Researcher: A tryptophan with aromatic neighbours stands out on a largely helical face of bacterial universal stress protein A, our target. The binder is a 93-residue minibinder.

The target sequence is MITIMPETEDNVLAVKATEMLTSEDYEAVFIPQLKQMIAQFGKIRVLFYLDKNFTGWELGAAWDDAVFGLQHRHDFEKVAVVGDQQWVAWATKVGSYFMDGQGATYKLSEFQDAVDWIKQ

The starting binder is GVFERFYRYMDRLFRRLRELIDESEELRAEEPEVAALMAELMQIMPQVFKAEGEDEDDEEEEEKVEKALDRLERRLERVIERLRRRRRRRRAQ

Co-folded model of the target and the binder:
Amino acid sequence: MITIMPETEDNVLAVKATEMLTSEDYEAVFIPQLKQMIAQFGKIRVLFYLDKNFTGWELGAAWDDAVFGLQHRHDFEKVAVVGDQQWVAWATKVGSYFMDGQGATYKLSEFQDAVDWIKQ
Amino acid sequence: GVFERFYRYMDRLFRRLRELIDESEELRAEEPEVAALMAELMQIMPQVFKAEGEDEDDEEEEEKVEKALDRLERRLERVIERLRRRRRRRRAQ
């Protein structure tokens, strides 16, 4: 499930990921919001909060994320991934090779640091 | 661990791919395959670190993850080599 967090404001989109993410989560919630904000602001920032019960992506969701990210790689200026999973830092680093902006990772206990950074 | 050596090698390959991705029309032709590689990686990564629980003896699951990572590595190497070959042919012509 993807839900929009109250820290969302201006060109910053903050979302929380819980359980298994589906193509419906991306196509009905995440991508429409991303497209609207890119159209309004040009370059945007995303905070992606991975809850403790986050288990991954369905193939359709992973495909939607990868395709959208590559097609819009010049439209992201900052991406923060917040999560305690050990693979998060490496995955964020790899993703950052395919965008103009900066990527950063934070533990769940560092959520406010991530919010502060993404809004700088 | 074996996954840590894999991460270093995959990181080098993705960095090389990034250096190539914006430079030519051939990179644009490979973007669908790059998206597919990234999607498969996103699905596998949560499984790579599932060793955090008390269930650590699932040798069959670990083997499936290793095989999936090997396939990703080979596919990524093929994309990189195709781009390098196309680049060499253009420079020779």

Modeller: All the structures and outcomes here come from computation, not from experimental measurement. That tryptophan is the target's W90, near its K93, V94, Y97 and F98. The binder meets this face mainly with its first two helices. Each variant is compared with the template, the best design so far.

Researcher: What does D11E+R28E+G53E do to the starting binder? D11 forms a salt bridge with target K93 and a hydrogen bond to target Y97, while R28 and G53 have no steady partner.

Modeller: Predicted binding is reduced. E11 keeps the salt bridge but loses Y97, and E53 reaches target Q86. Weaker contact with Y97 may matter, though no swap is isolated. The template stays.

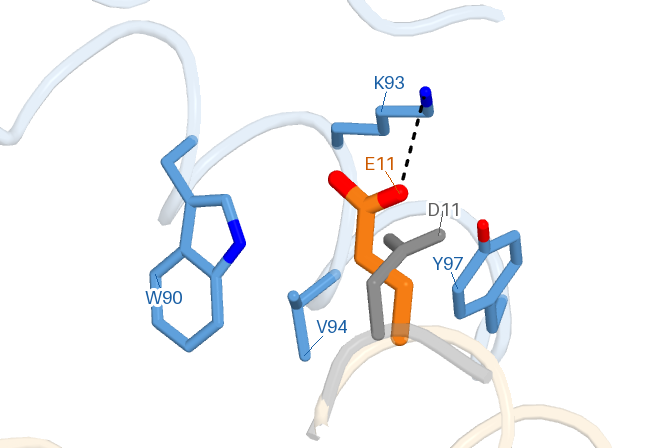
D11E beside target W90, K93, V94 and Y97, with the old side chain gray, the new one orange and target residues blue. Only one of the repeated predictions is pictured each time, with dashes for its possible hydrogen bonds; a bond that most other predictions lack is treated as absent in the text.

Researcher: And F14Y+M42Q? F14, in the first helix, lies against target V94, Y97 and F98. M42, in the second, meets target W57, A62 and D65.

Modeller: The modelled interface deteriorates sharply, and the binder cannot be placed reliably. Both swaps bring polar groups into largely greasy surroundings, which probably costs water contacts without replacing them.

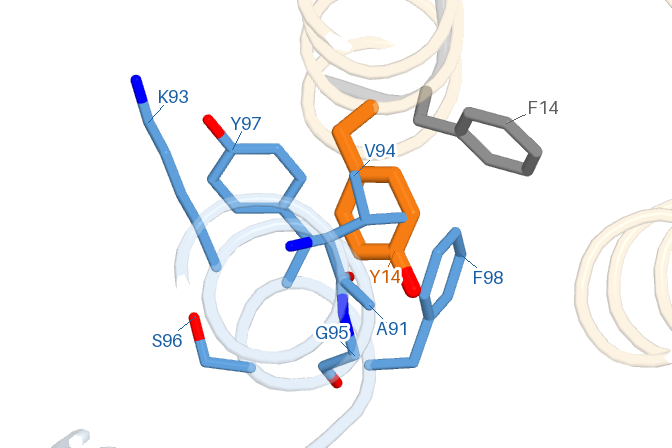
F14Y near target V94, Y97 and F98, with the variant laid onto the earlier pose.

Researcher: In A36K+F49L, the alanine only grazes target W63, and the phenylalanine rests on target Q86 and W87. What happens?

Modeller: Predicted affinity is much lower. With no dependable pose, there are no new contacts to explain why.

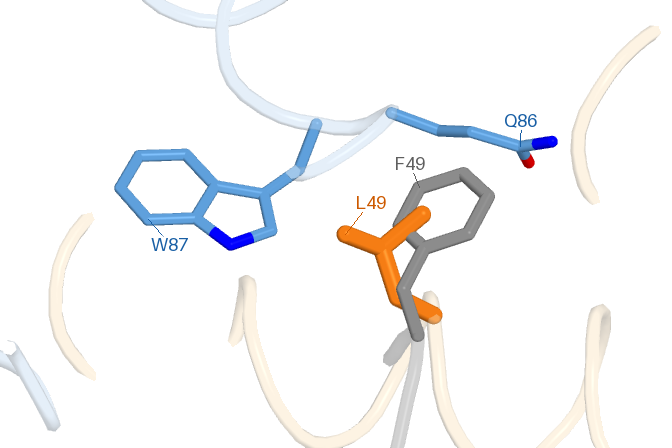
F49L beside target Q86 and W87.

Researcher: What about D11E+E52A? D11 again starts out engaging target K93 and Y97, and E52 has no regular contact.

Modeller: This is predicted to be harmful. E11 lies against both target residues without the salt bridge or hydrogen bond, and binder L17 and I21 leave target F98. Those losses may outweigh small gains elsewhere.

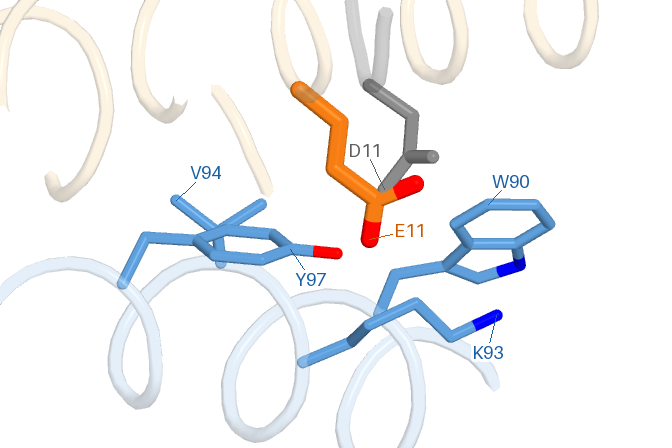
D11E with target W90, K93, V94 and Y97.

Researcher: D11E+A35G+L41A pairs that swap with changes in the second helix. A35 nestles among target W63, A66 and V67, and L41 touches target W90.

Modeller: Predicted binding is greatly reduced, and the placement is uncertain. Trimming A35 and L41 removes nonpolar surface, and glycine can loosen a helix, so either could contribute.

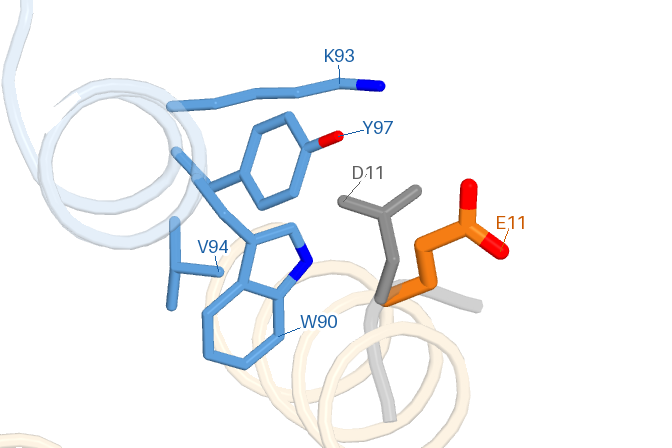
D11E near target K93 and Y97, with the variant superposed on the earlier pose.

Researcher: How does L17Y+L41A+E52Q fare? L17 contacts target F98, L41 contacts target W90, and E52 has no steady partner.

Modeller: It is predicted to be very harmful, and no trustworthy pose emerges. L41A recurs, which casts suspicion on it, but a bulky, polar Y17 may also fit poorly.

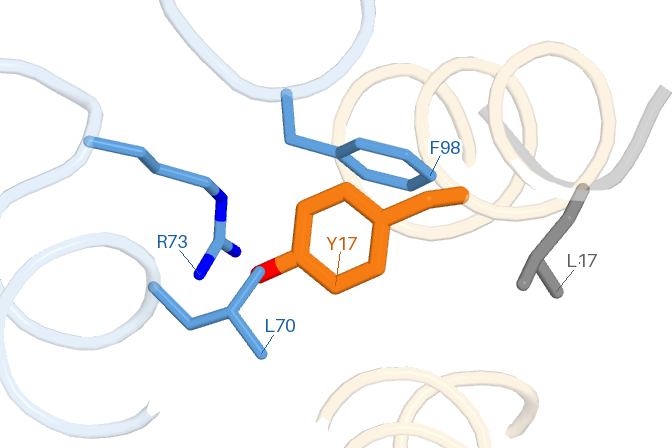
L17Y near target L70, R73 and F98, with the variant laid onto the earlier pose.

Researcher: Consider E31F+V34I+A36L. E31 has a salt bridge to target R73, V34 touches target L70, and A36 brushes target W63.

Modeller: The modelled interface deteriorates greatly. F31 gives up the salt bridge to lie against target V67, L70 and Q71. I34 keeps L70, and L36 only skims target L59 and W63. Binder R18 gains polar contacts, while A35 loses target A66. The added bulk may shift the helix, but the contacts don't explain so large a drop.

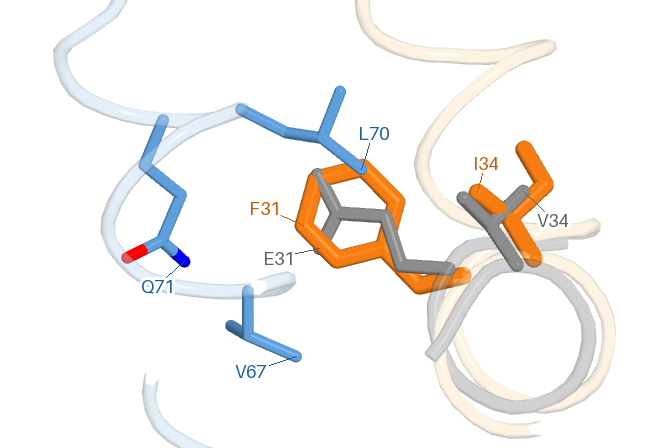
E31F and V34I beside target V67, L70 and Q71, with the old binder laid onto the new pose.

Researcher: And M10H+F14I+V34F? M10 leans on target W90, F14 on target V94, Y97 and F98, and V34 on target L70.

Modeller: Predicted affinity falls a long way, with the binding geometry unresolved. Isoleucine is greasy but may not fill the space of a flat ring. A polar H10 or a larger F34 could also be responsible.

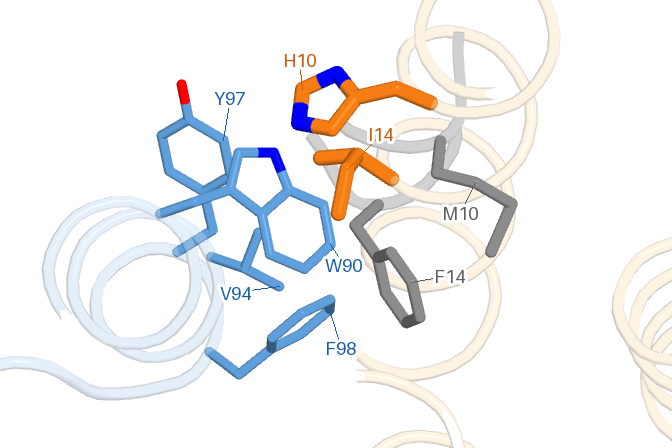
F14I and M10H with target W90, V94, Y97 and F98.

Researcher: F14Q+Q47V changes that same ring, along with a glutamine that has no lasting target contact.

Modeller: Predicted binding is strongly reduced. Q14 touches target K93 and hydrogen-bonds to Y97, but abandons V94 and F98. Binder D11 loses its polar links, and Y7 leaves target W90. A hydrogen bond seems a poor substitute for filling this hydrophobic patch.

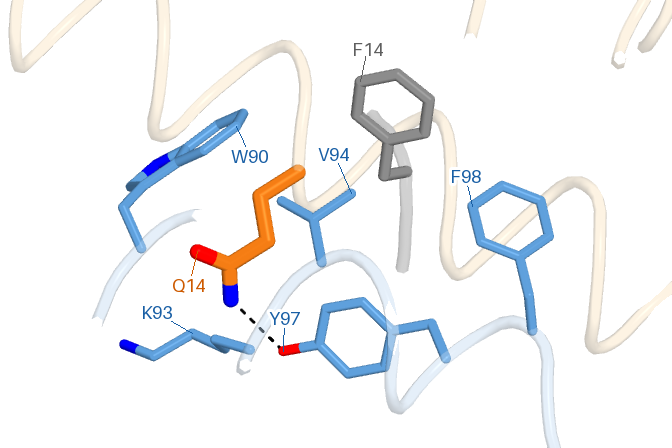
F14Q among target W90, K93, V94, Y97 and F98.

Researcher: What of D11W+L17F+F49Y? The old residues engage the target at K93 and Y97, at F98, and at Q86 and W87, respectively.

Modeller: The combination is predicted to be severely harmful and yields no reliable complex. Tryptophan cannot form the salt bridge, and every swap adds bulk, so crowding is plausible too.

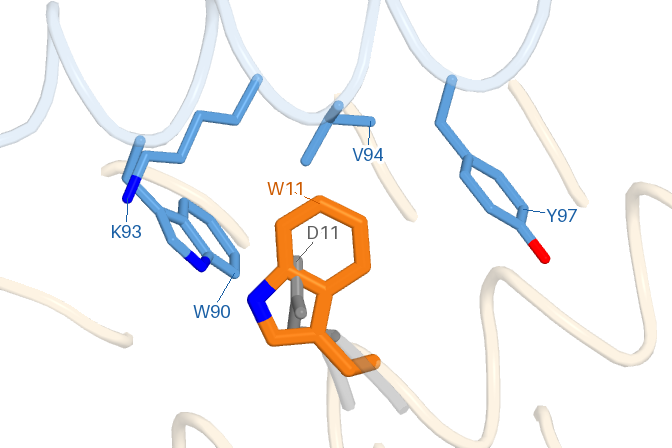
D11W beside target W90, K93, V94 and Y97.

Researcher: Take D22E+A39V+F49H. D22, in a loop, pairs with target R73. A39 sits against target A62, and F49 against target Q86 and W87.

Modeller: Predicted affinity is far lower. E22 loses R73, while H49 keeps its neighbours and adds a hydrogen bond to Q86. V39 also reaches target W63, but binder A35 loses target A66 and V67, and binder Q43 loses target L59. The branched valine may prop the helix away. The starting design is still the template.

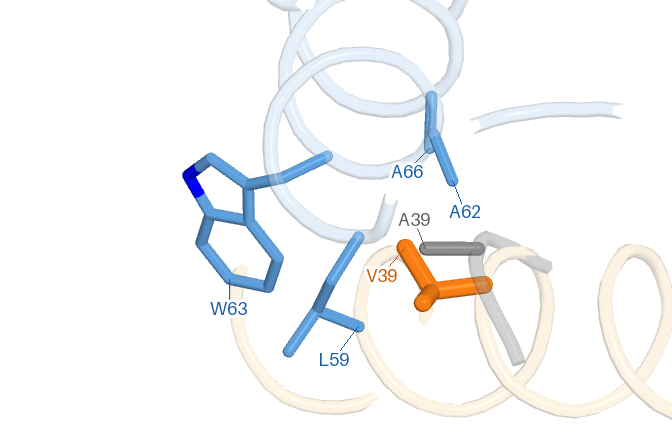
A39V with target L59, A62, W63 and A66.

Researcher: What does F49G+K50R do? It removes the ring from target Q86 and W87, and replaces a lysine with no steady contact.

Modeller: Predicted binding is improved, and this becomes the template. G49 hardly reaches W87, but R50 hydrogen-bonds to the backbone of target T55, and binder P46 gains target G56. Removing the ring may let the helix settle toward that target loop, where arginine's long reach is useful. Neither swap can be credited alone.

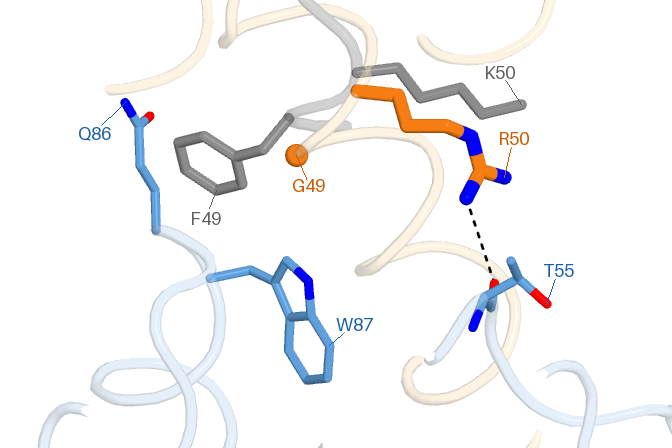
F49G and K50R near target T55, Q86 and W87.

Researcher: On that template, what about D11E+A36R+Q43V? D11 still engages target K93 and Y97, and A36 grazes target W63. Q43 touches target L59 and hydrogen-bonds to the backbone of target W57.

Modeller: The modelled interface improves, so all three swaps carry forward. E11 keeps both the salt bridge and the hydrogen bond this time. R36 lies against W63, as does binder A39, and V43 keeps L59 without the bond to W57. Arginine's flat, charged end suits a tryptophan ring, and valine suits leucine, which may explain the gain. Given its earlier variants, D11E seems to depend on context.

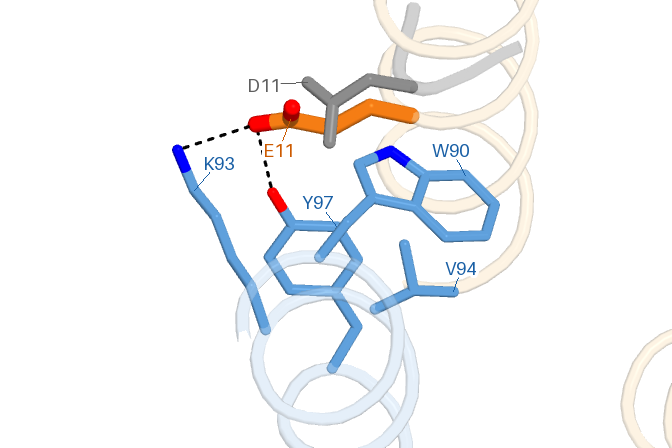
D11E alongside target W90, K93, V94 and Y97.

Researcher: And E31Q+R36E+A39L? E31 now only brushes target L70 and R73. R36 rests on target W63, and A39 on target A62 and W63.

Modeller: Predicted binding is drastically reduced, with no credible placement, so the template holds. Glutamate is a poorer partner for an aromatic face, and leucine may crowd position 39, as valine seemed to.

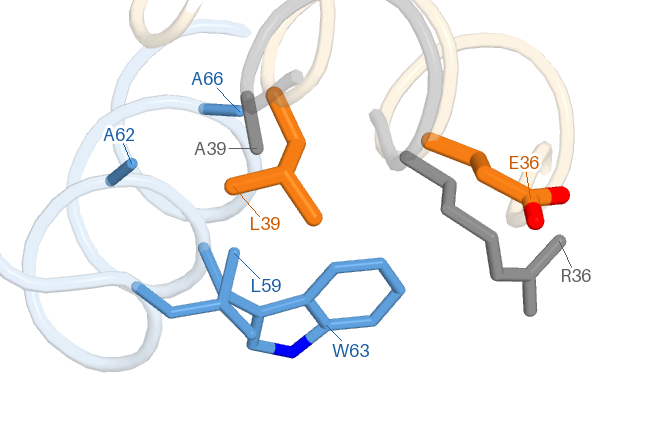
A39L and R36E beside target L59, A62, W63 and A66.

Researcher: How about Y7F+R15H+R18E? Y7 contacts target W90, including a hydrogen bond involving backbone. R15 hydrogen-bonds to target Y97 and lies near the like-charged target K93. R18 lies along Y97 and bonds to its backbone.

Modeller: Predicted affinity is lower, and the template is kept. F7 and E18 still touch their partners but lose the hydrogen bonds, and H15 loses steady contact altogether. Those polar links probably help secure the first helix.

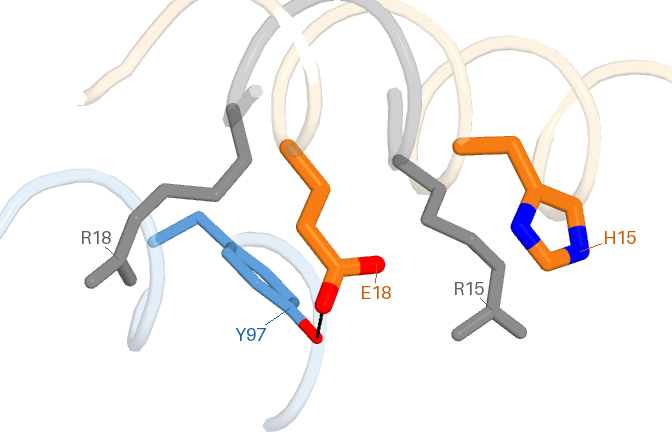
R18E and R15H around target Y97, with the old binder laid onto the new pose.

Researcher: What happens with P32L+G53E+E62I? P32 just grazes target W63. Neither G53 nor E62, in the binder's third helix, has a steady target contact.

Modeller: This is predicted to be helpful and becomes the template. L32 only skims W63, E53 only skims target Q86, and I62 stays clear. Elsewhere, binder R18 regains target F98, L27 meets target L70, and D22 forms a backbone hydrogen bond with target R73. Replacing proline and glycine may steady the second helix, but G53E also appeared in a variant with reduced predicted binding, so the cause remains open.

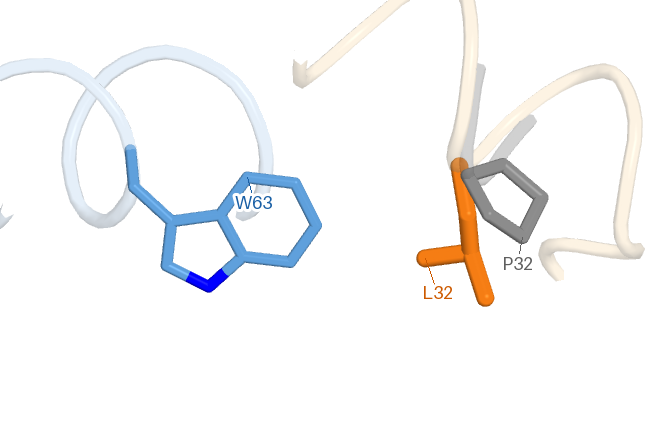
P32L beside target W63.

Researcher: Which design comes out best overall?

Modeller: That last template, carrying D11E+P32L+A36R+Q43V+F49G+K50R+G53E+E62I. Its predicted binding is greatly improved over the start, and its interface is modelled with confidence.

Its sequence is GVFERFYRYMERLFRRLRELIDESEELRAEELEVARLMAELMVIMPQVGRAEEEDEDDEEEIEKVEKALDRLERRLERVIERLRRRRRRRRAQ

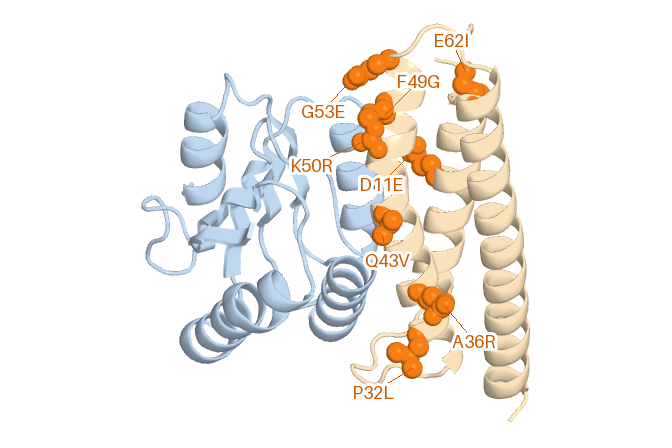
The final complex, with the target pale blue, the binder pale orange and side chains that differ from the start as orange spheres.

Researcher: So what does this target want from a binder?

Modeller: The predictions favor a hydrophobic centre with polar links at its rim, though swaps always came in groups, so individual preferences are inferences. Binder F14 fills the patch at target V94, Y97 and F98, with L17, I21 and M38 also covering F98. Binder Y7, M10, L41 and M45 surround target W90, and M42 lies by target W57 and A62.

At the rim, they favor an acid at binder position 11 for target K93, arginines at 15 and 18 for target Y97, and arginine at 36 for target W63. Alanines suit binder positions 35 and 39, and valine at 43 suits target L59. Glycine at 49 is favored together with arginine at 50, although that arginine's bond to target T55 is not evident in the final model.

The predictions argue against replacing binder F14, shortening L41, making M10 or M42 polar, or adding bulk at 17 and 39.